# Covering a helix-and-strand face on a bacterial nucleotidyl transferase domain

The binder covers a largely greasy surface: a helical segment rich in phenylalanine and proline, beside the edge of a strand whose backbone is open to hydrogen bonding. Acidic side chains dot the rim. The target is a bacterial polymerase nucleotidyl transferase domain-containing protein, and the binder is a nanobody. The poses and the changes in binding described here all came from computer prediction, and none was tested at the bench.

Target sequence: MKQASSLGKSRPKVSVLDFTFDEIREFLAAGLKNRNVEKAYIAGSVASGGAGAWSDIDLVVIKKTATPFPERPFEFVGLFDLGVPLDILVYTPEEIARMDANPTAFWRDVQKKWVRIV

Starting nanobody: QVQLVESGGGVVQPGRSLRLSCAASGSISNIYNMGWYRQAPGKQRELVASISADDGSTNYADSVKGRFTISRDNSKNTMYLQMNSLKPEDTAVYYCYAYSVYYEGDIAVGNSFYWGQGTQVTVSS

Backbone model:
């Protein structure tokens, strides 16, 4: 089976498909350790089993913080060492409570098949 | 499937200059900021410089202030890092990034990091 280049080809050089779910889970959980993370979940197609070669890992982190939402993922940039595209959403427990009380379509979808890893 | 591509790395003597470029293969919407990280062997990625999409304000690591300058051209498809007075401790793989945030009303509903593959900068006597 030939490796395809990421430019103009059917898959990237490093893909979610190059890892088992457990390898992804263990990598992410290790990178979240000792960062006062209350809970964390893998969501999206990686969690549901529908991931393709170009899929992102979707990571939802719940953590108390005074940091504004756009700035929160920067403490976790080491997770990009895996080489796979990664979306990191960091919410406070209070924000989770508000979204649970009045969920958007986004929030309903993200929770459908997510898997807790912390 | 947007890719960022760095160029301009190389091997140089201390005190010399390099200019890194970062080009995007397509449009990136809702950019919050852009910038450069670097990673030396055995170290975690560290921020070098960033530039805000909103007002163009810049931020620099203390170790590079006064020596490095981040900029982008008017098209906003290309970003640069001018590295002057290079030191051996600047040796690292340099990664450009772009970071986007998406909202529905007041609720943040997504974000995306775009990373380049990295370009090596080696400063050696």
């Amino acid at each position: 089976m030939k490796q395809a280049s990421s430019l103009g080809k059917s898959r990237p050089k490093v893909s979610v498909l190059d890892f088992t779910f457990d390898e992804i889970r263990e990598f992410l959980a290790a990178g979240l350790k000792n960062r006062n993370v209350e809970k964390a979940y893998i969501a999206g197609s990686v969690a549901s089993g529908g991931a393709g070669a170009w899929s992102d890992i979707d990571l939802v982190v719940i953590k108390k913080t005074a940091t504004p939402f756009p700035e929160r993922p920067f403490e976790f940039v080491g997770l990009f060492d895996l080489g796979v595209p990664l979306d990191i959403l960091v919410y406070t427990p209070e924000e989770i409570a508000r979204m649970d009380a009045n969920p958007t379509a986004f929030w309903r979808d993200v929770q459908k098949k997510w898997v807790r890893i912390v | 499937q947007v890719q960022l591509v760095e160029s301009g790395g190389g091997v140089v003597q201390p005190g010399r200059s390099l200019r890194l470029s970062c080009a995007a293969s397509g449009s990136i919407s809702n950019i919050y900021n852009m910038g450069w990280y670097r990673q030396a062997p055995g170290k975690q990625r560290e921020l070098v410089a960033s530039i805000s999409a909103d007002d163009g304000s810049t931020n620099y690591a203390d170790s590079v202030k006064g020596r490095f300058t981040i900029s982008r051209d008017n098209s906003k498809n290309t970003m640069y890092l001018q590295m002057n007075s290079l030191k051996p401790e600047d040796t690292a793989v340099y990664y450009c990034y772009a970071y986007s945030v998406y909202y529905e009303g007041d609720i943040a509903v997504g974000n995306s990091f775009y990373w380049g593959q990295g370009t090596q900068v080696t400063v050696s006597s």

Residues are numbered sequentially along each chain, not by an antibody scheme. In the starting model, binder Phe113 sat in the greasy centre, against target Pro73, Phe74, Val77 and Phe80. Binder Tyr32, Tyr97 and Tyr99 covered the neighbouring helical surface, Arg45 formed a salt bridge with target Asp81, and the third loop (CDR3) ran on to the strand. This design was the first incumbent.

## Glu104 to tyrosine, Asn111 to proline, Phe113 to leucine

The first round put tyrosine in place of Glu104, proline in place of Asn111 and leucine in place of Phe113, all in CDR3. Glu104 only grazed target Thr104. The Asn111 side chain hydrogen-bonded to the backbone of target Ile88, and Phe113 filled the greasy centre. Predicted affinity fell sharply, and the incumbent stayed. No reliable pose emerged, so the new contacts are unknown. Proline cannot replace asparagine's side-chain hydrogen bond, which may have contributed.

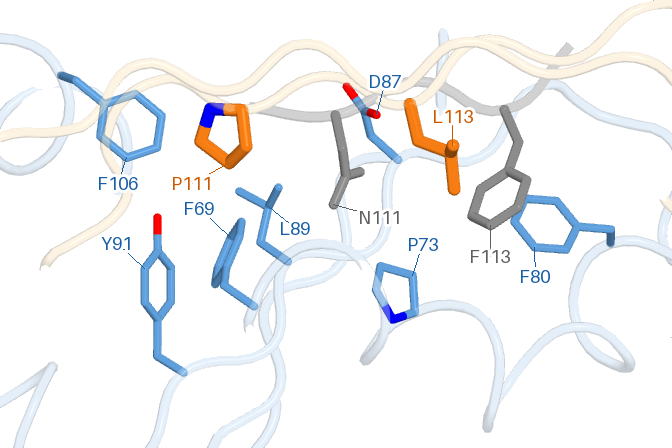
Leucine in place of Phe113 and proline in place of Asn111, near target Phe69, Pro73, Phe80, Asp87, Leu89, Tyr91 and Phe106; old side chains are gray, new ones orange and target residues blue. In every panel, a dashed line is a polar contact in that particular model; only those that persist from model to model count as bonds in the text.

## Tyr32 to asparagine, Gly110 to proline, Asn111 to aspartate

Next, asparagine replaced Tyr32, proline replaced Gly110 and aspartate replaced Asn111. Tyr32, in CDR1, lay on target Pro70 and Glu71 and hydrogen-bonded to Glu71; Gly110 made slight contact with Leu89. The combination was predicted to be very damaging, so the incumbent stood. Again the model settled on no dependable pose. A likely contributor is the smaller, non-aromatic side chain at 32, though the edits cannot be separated.

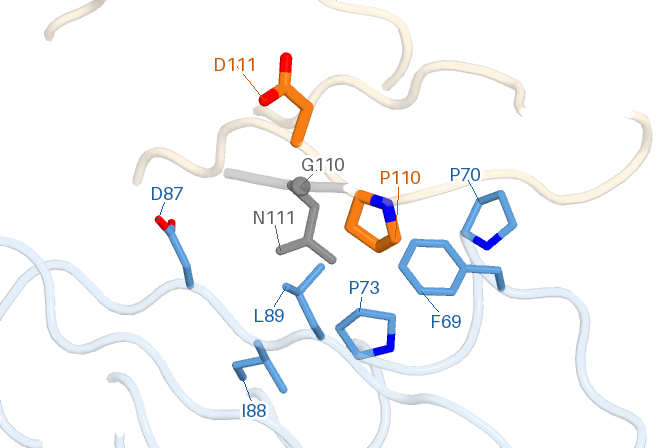
Aspartate in place of Asn111 and proline in place of Gly110, laid onto the earlier design's pose near target Phe69, Pro70, Pro73, Asp87, Ile88 and Leu89.

## Tyr97 to phenylalanine, Ala108 to glutamate, Asn111 to aspartate

This round combined phenylalanine in place of Tyr97, glutamate in place of Ala108 and aspartate in place of Asn111. Tyr97 rested on target Phe74. Ala108 lay against Phe69, while its backbone hydrogen-bonded to Tyr91. The predicted effect was strongly negative, and the incumbent was kept. The new arrangement could not be modelled with confidence. Two added negative charges, one of them beside greasy Phe69, probably suited this surface poorly.

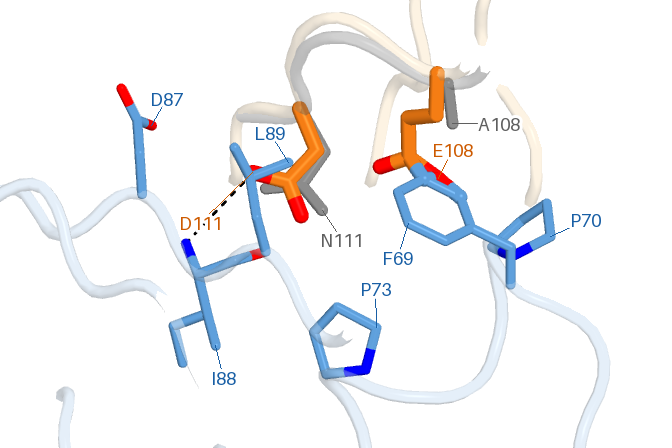
Aspartate in place of Asn111 and glutamate in place of Ala108, near target Phe69, Pro70, Pro73, Asp87, Ile88 and Leu89.

## Asn33 to serine, Tyr97 to arginine, Gly110 to threonine

Here serine replaced Asn33, arginine replaced Tyr97 and threonine replaced Gly110. Asn33 and Gly110 had only marginal contact, with target Phe74 and Leu89 respectively; Tyr97 had the fuller contact with Phe74. Predicted affinity dropped a long way, leaving the incumbent in place. With no trustworthy pose, the cause stays open, but exchanging an aromatic ring for a charged chain beside Phe74 is a plausible part of it.

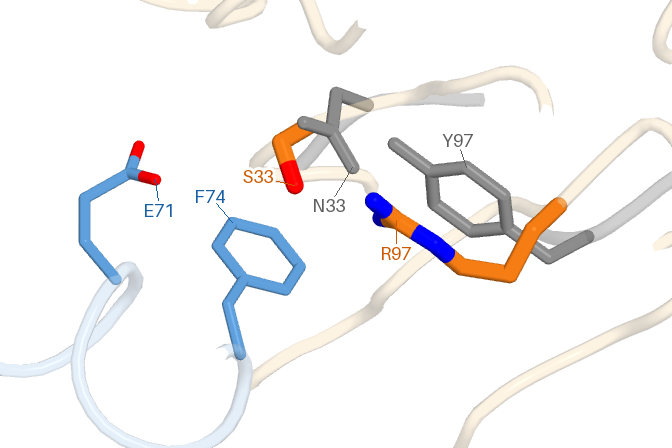
Arginine in place of Tyr97 and serine in place of Asn33, near target Glu71 and Phe74.

## Phe113 to isoleucine

A single edit placed isoleucine at Phe113, the residue packed against target Pro73, Phe74, Val77 and Phe80. Predicted affinity fell, though less steeply than in the rounds above, and the incumbent held. Isoleucine still met Phe74 and Phe80 but lost Pro73 and Val77. Its smaller, non-aromatic side chain probably covered less of the greasy centre.

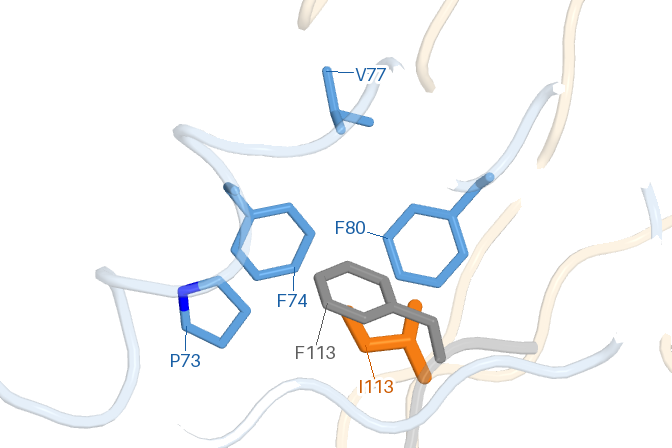
Isoleucine in place of Phe113, near target Pro73, Phe74, Val77 and Phe80.

## Asn33 to glutamine, Tyr97 to methionine, Asn111 to phenylalanine

Glutamine replaced Asn33, methionine replaced Tyr97 and phenylalanine replaced Asn111. The old residues offered a light touch on target Phe74, fuller packing on Phe74, and a side-chain hydrogen bond to the backbone of Ile88. The set was predicted to be heavily damaging, and the incumbent remained. Gln33 and Met97 both packed on Phe74, and Phe111 covered Asp87, Ile88 and Leu89. Yet Arg45 lost its salt bridge with Asp81, and Phe113 lost Val77. Added greasy contact apparently did not make up for the lost polar ones.

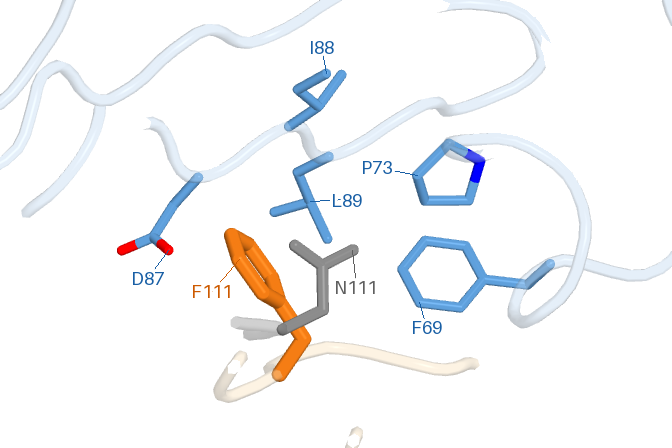
Phenylalanine in place of Asn111, near target Phe69, Pro73, Asp87, Ile88 and Leu89.

## Phe113 to tyrosine

Position 113 was edited alone again, with tyrosine in place of the phenylalanine that packed on target Pro73, Phe74, Val77 and Phe80. The predicted loss was large, so the incumbent was unchanged. Tyr113 kept only Phe80, and binder Tyr97 came away from Phe74. The added hydroxyl is polar, and it probably fitted badly in such a greasy spot.

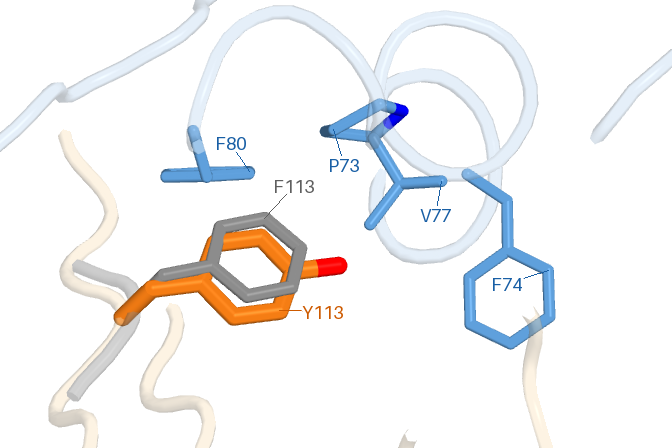
Tyrosine in place of Phe113, near target Pro73, Phe74, Val77 and Phe80.

## Tyr32 to glutamine, Asn111 to glycine, Ser112 to phenylalanine

Glutamine replaced Tyr32, glycine replaced Asn111 and phenylalanine replaced Ser112. Tyr32 and Asn111 supplied the contacts already described, while Ser112 only brushed target Asp87. Predicted affinity declined, and the incumbent survived. Phe112 gained packing on Asp56, Pro85, Leu86 and Asp87, and the backbone of Gly111 hydrogen-bonded to Asp87 and Ile88. Against that, Gln32 kept Pro70 but not Glu71, and hydrogen bonds from Gln39 to Asp81 and from Tyr99 to the Pro70 backbone disappeared. The lost polar contacts may have outweighed the new packing.

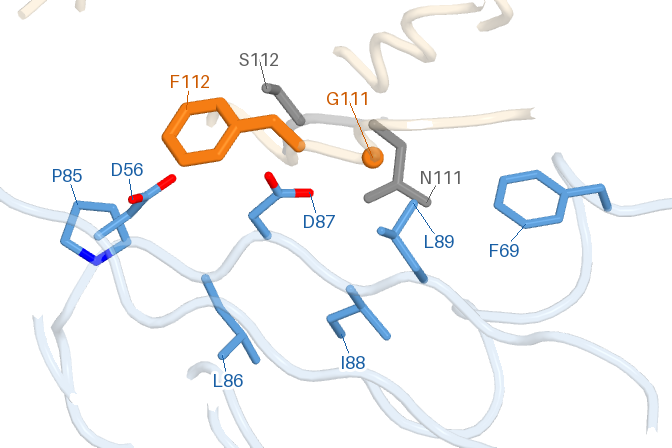
Glycine in place of Asn111 and phenylalanine in place of Ser112, near target Asp56, Phe69, Pro85, Leu86, Asp87, Ile88 and Leu89.

## Val109 to isoleucine

Isoleucine replaced Val109, which packed on target Phe106. The edit was predicted to be tolerated, with essentially no change, and the incumbent was retained. Ile109 also packed on Phe106, although Gln1 lost its contact with Trp54. The two side chains are both greasy and close in size, which fits the flat result.

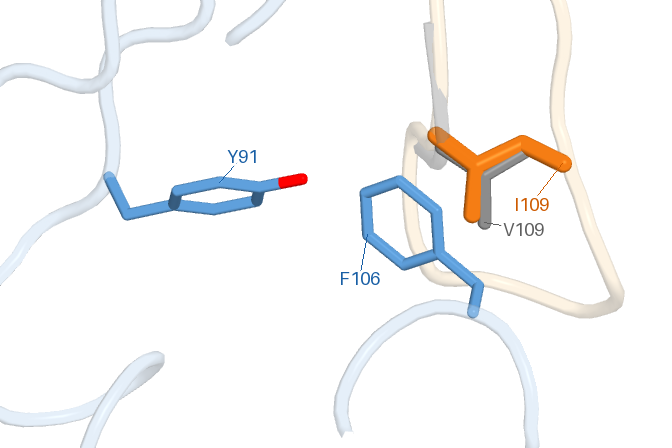
Isoleucine in place of Val109, near target Tyr91 and Phe106.

## Ser112 to alanine

Alanine took the place of Ser112, which just reached target Asp87. Predicted affinity hardly moved, and the incumbent stayed. Ala112 made the same faint contact, suggesting that the serine hydroxyl had contributed little.

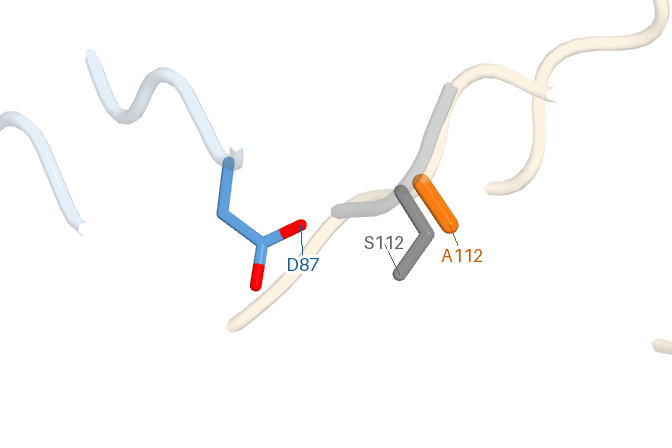
Alanine in place of Ser112, near target Asp87.

## Tyr32 to isoleucine, Gly110 to tryptophan, Phe113 to isoleucine

Isoleucine replaced both Tyr32 and Phe113, and tryptophan replaced Gly110. This put at stake the tyrosine's contacts with target Pro70 and Glu71, the glycine's slight touch on Leu89 and the phenylalanine's central packing. The predicted effect was negative, and the incumbent was not displaced. Trp110 packed on Asp58, Asp87, Leu89 and Phe106 and hydrogen-bonded to Asp87. However, Ile32 lost Glu71, Ile113 kept only Phe74 and Phe80, and the backbone hydrogen bond from Ala108 to Tyr91 was gone. Gains at the rim seemingly failed to repay these losses.

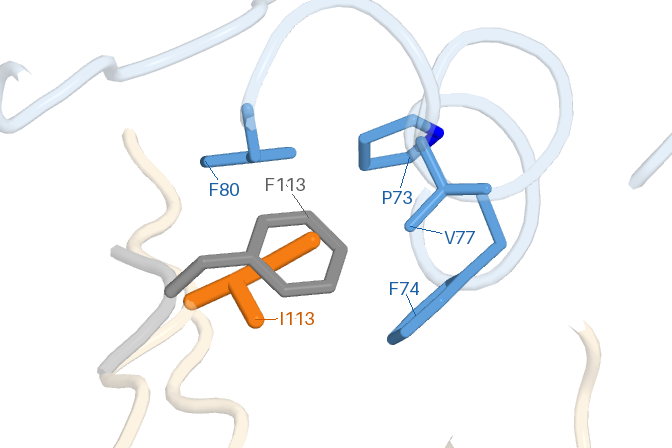
Isoleucine in place of Phe113, near target Pro73, Phe74, Val77 and Phe80.

## Ser52 to lysine, Ala108 to proline, Ser112 to arginine

Lysine replaced Ser52 in CDR2, proline replaced Ala108 and arginine replaced Ser112. Ser52 had no steady contact, Ala108 packed on target Phe69 with a backbone hydrogen bond to Tyr91, and Ser112 skimmed Asp87. Predicted affinity rose, and this triple variant became the incumbent. Arg112 formed salt bridges with Asp56 and Asp87, Pro108 preserved both of alanine's contacts, and Lys52 came just within reach of Glu71. Opposite charge at 112 is the likeliest source of the gain, but the edits were not tested separately.

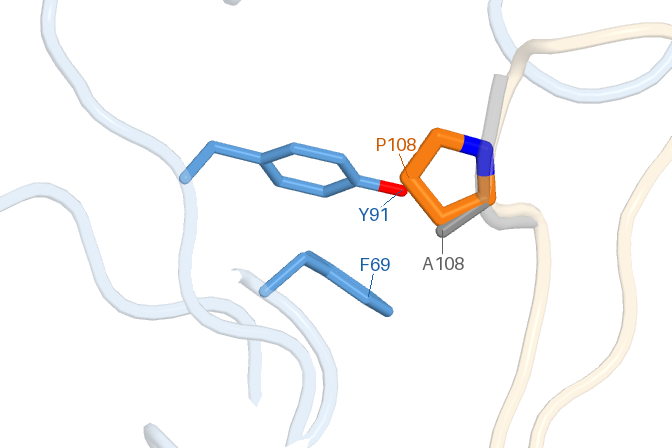
Proline in place of Ala108, near target Phe69 and Tyr91.

## Tyr32 to valine, Tyr97 to phenylalanine, Val109 to alanine

On the new incumbent, valine replaced Tyr32, phenylalanine replaced Tyr97 and alanine replaced Val109. The originals touched target Pro70 and Glu71, Phe74, and Phe106 respectively. The combination was predicted to be severely damaging, and the incumbent stayed. Val32 held only Pro70, while Phe97 and Ala109 kept their partners. Lys52 even gained a salt bridge with Glu71. The loss of tyrosine's hydrogen bond at 32 may matter, but the contacts do not account for so large a fall.

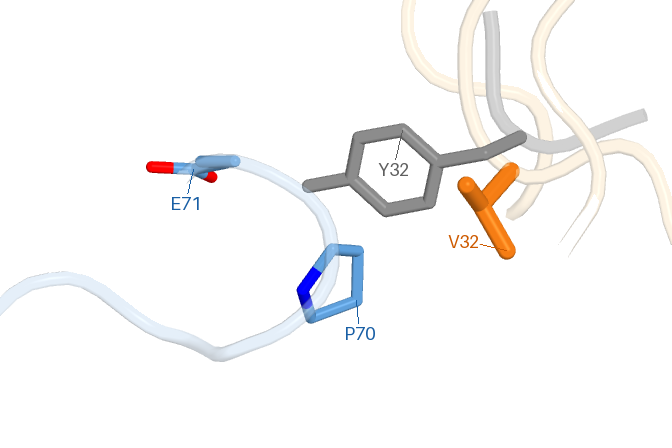
Valine in place of Tyr32, near target Pro70 and Glu71.

## Ile107 to leucine, Asn111 to phenylalanine, Phe113 to leucine

Leucine replaced Ile107 and Phe113, and phenylalanine replaced Asn111. Ile107 barely met target Met99 and Thr104; Asn111 and Phe113 held the Ile88 backbone and the greasy centre. Predicted affinity plunged, so nothing was carried forward. Leu107 had no steady contact, Phe111 packed on Pro73, Asp87 and Ile88, and Leu113 retained only Phe74 and Phe80. Loss of asparagine's polar contact and of the aromatic ring at 113 are both possible causes.

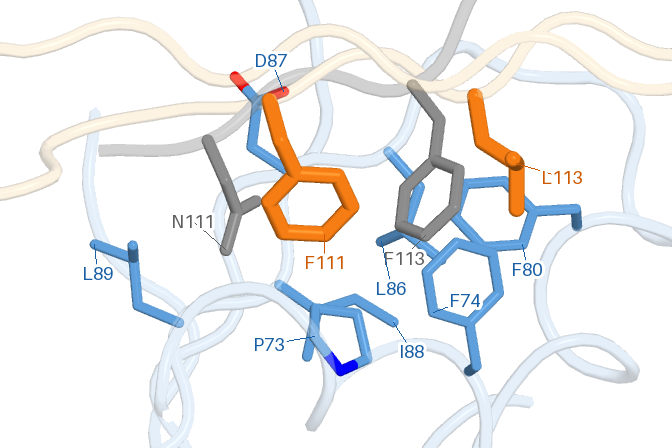
Phenylalanine in place of Asn111 and leucine in place of Phe113, near target Pro73, Phe74, Phe80, Leu86, Asp87, Ile88 and Leu89.

## Tyr99 to glutamine

Glutamine alone replaced Tyr99, whose side chain hydrogen-bonded to the backbone of target Pro70 and packed on Pro70, Pro73 and Phe74. The edit was predicted to be advantageous, and it joined the incumbent. Gln99 kept the hydrogen bond and Phe74 but gave up packing on both prolines. Asn111 shifted its side-chain hydrogen bonding from the Ile88 backbone to the backbones of Phe69 and Pro70, and packed on Phe69. The smaller glutamine may have left room for that shift.

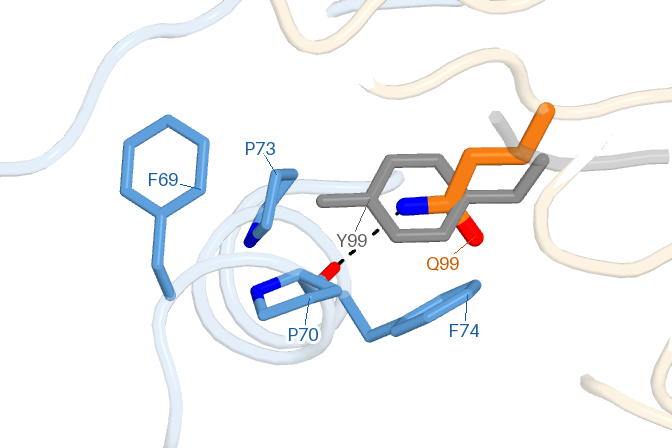
Glutamine in place of Tyr99, near target Phe69, Pro70, Pro73 and Phe74.

## Pro108 to valine

Valine replaced the newly acquired Pro108, which packed on target Phe69 and hydrogen-bonded through its backbone to Tyr91. Predicted affinity fell, and proline stayed in the incumbent. Val108 made the same two contacts, but Val101 and Asn111 lost Phe69, and Ile107 moved from Met99 to Tyr91. The harm seems to lie in these neighbouring shifts rather than at 108 itself.

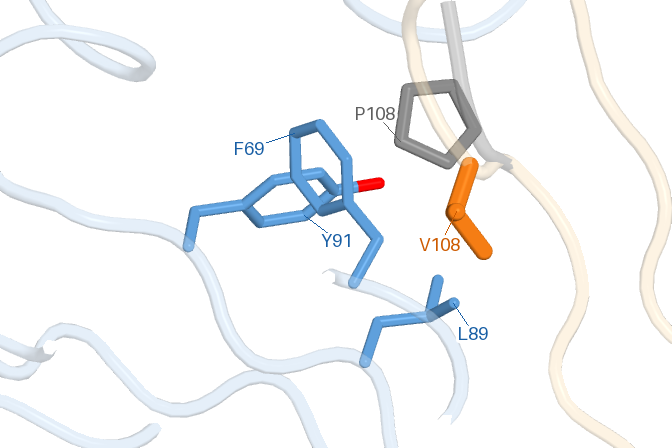
Valine in place of Pro108, near target Phe69, Leu89 and Tyr91.

## Ile31 to leucine, Asn33 to serine, Phe113 to isoleucine

Leucine replaced Ile31, serine replaced Asn33 and isoleucine replaced Phe113. Ile31 had no steady contact, Asn33 touched target Phe74 lightly, and Phe113 now packed on Pro73, Phe74 and Phe80. Predicted affinity rose, and all three edits were carried forward. Ile113 kept the same three partners, while Leu31 and Ser33 had no steady contact. The contacts therefore do not explain the gain, nor can it be assigned to any one edit.

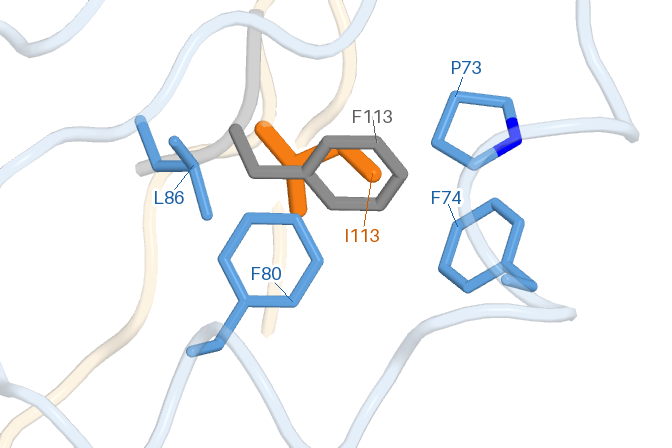
Isoleucine in place of Phe113, near target Pro73, Phe74, Phe80 and Leu86.

## Gln99 to arginine, Asn111 to tyrosine, Ile113 to phenylalanine

Arginine replaced Gln99, tyrosine replaced Asn111 and phenylalanine returned in place of Ile113. Gln99 and Asn111 held the helical backbone at target Pro70 and at Phe69 and Pro70, the Asn111 backbone hydrogen-bonded to Asp87, and Ile113 packed on Pro73, Phe74 and Phe80. Predicted affinity fell steeply, and the incumbent stood. Arg99 and Phe113 kept their predecessors' contacts, but Tyr111 lost the hydrogen bonds to Pro70 and Asp87, and Arg45 lost Val77. Tyrosine's bulk at 111 may have forced out those polar contacts.

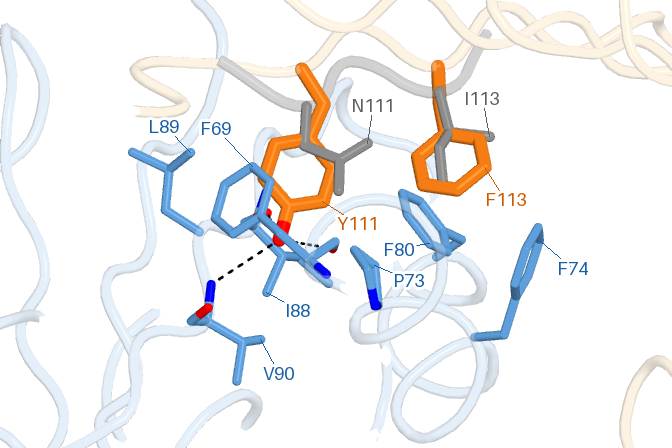
Tyrosine in place of Asn111 and phenylalanine in place of Ile113, near target Phe69, Pro73, Phe74, Phe80, Ile88, Leu89 and Val90.

## The design that stood at the end

The best design was the incumbent from the round that introduced Leu31, Ser33 and Ile113. It also carried Lys52, Gln99, Pro108 and Arg112. Its predicted affinity was far above the starting nanobody's, and its modelled interface was confident.

Final nanobody: QVQLVESGGGVVQPGRSLRLSCAASGSISNLYSMGWYRQAPGKQRELVASIKADDGSTNYADSVKGRFTISRDNSKNTMYLQMNSLKPEDTAVYYCYAQSVYYEGDIPVGNRIYWGQGTQVTVSS

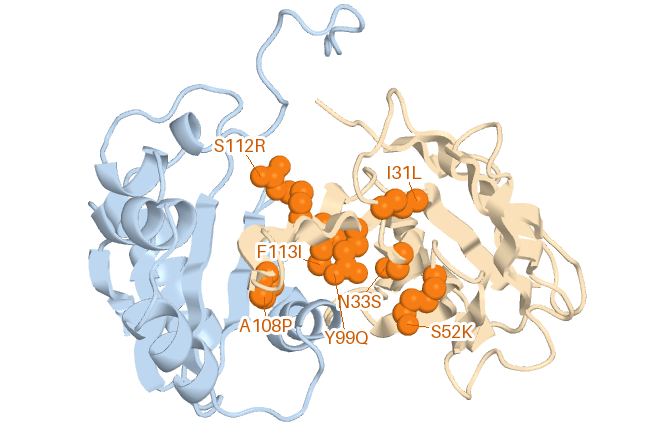
The whole final complex, with the target in pale blue, the binder in pale orange and the side chains that differ from the start as orange spheres.

## What this target wants from a binder

The predictions favor a greasy side chain at 113, against target Pro73, Phe74 and Phe80. Which one depends on context: isoleucine was worse than phenylalanine in the starting design, yet part of a later gain. Tyrosine there was clearly unfavorable.

At 99, glutamine is the best-supported choice, keeping its hydrogen bond to the Pro70 backbone with less bulk than tyrosine. Asparagine at 111 suits the exposed backbone nearby; every replacement came in a losing combination, so its own weight is unproven. The same caution applies to tyrosine at 32 and 97, beside Pro70, Glu71 and Phe74.

At 108, proline is favored over valine, and glutamate appeared only in a failed set. Arginine at 112 fits the acidic rim of Asp56 and Asp87, though its gain was shared with other edits; alanine there was neutral. At 109, valine and isoleucine look interchangeable against Phe106.

Above all, the predictions advise against trading polar contacts with the target for extra greasy surface, and against judging an edit only by its own contacts: several rounds turned on shifts in neighbouring residues.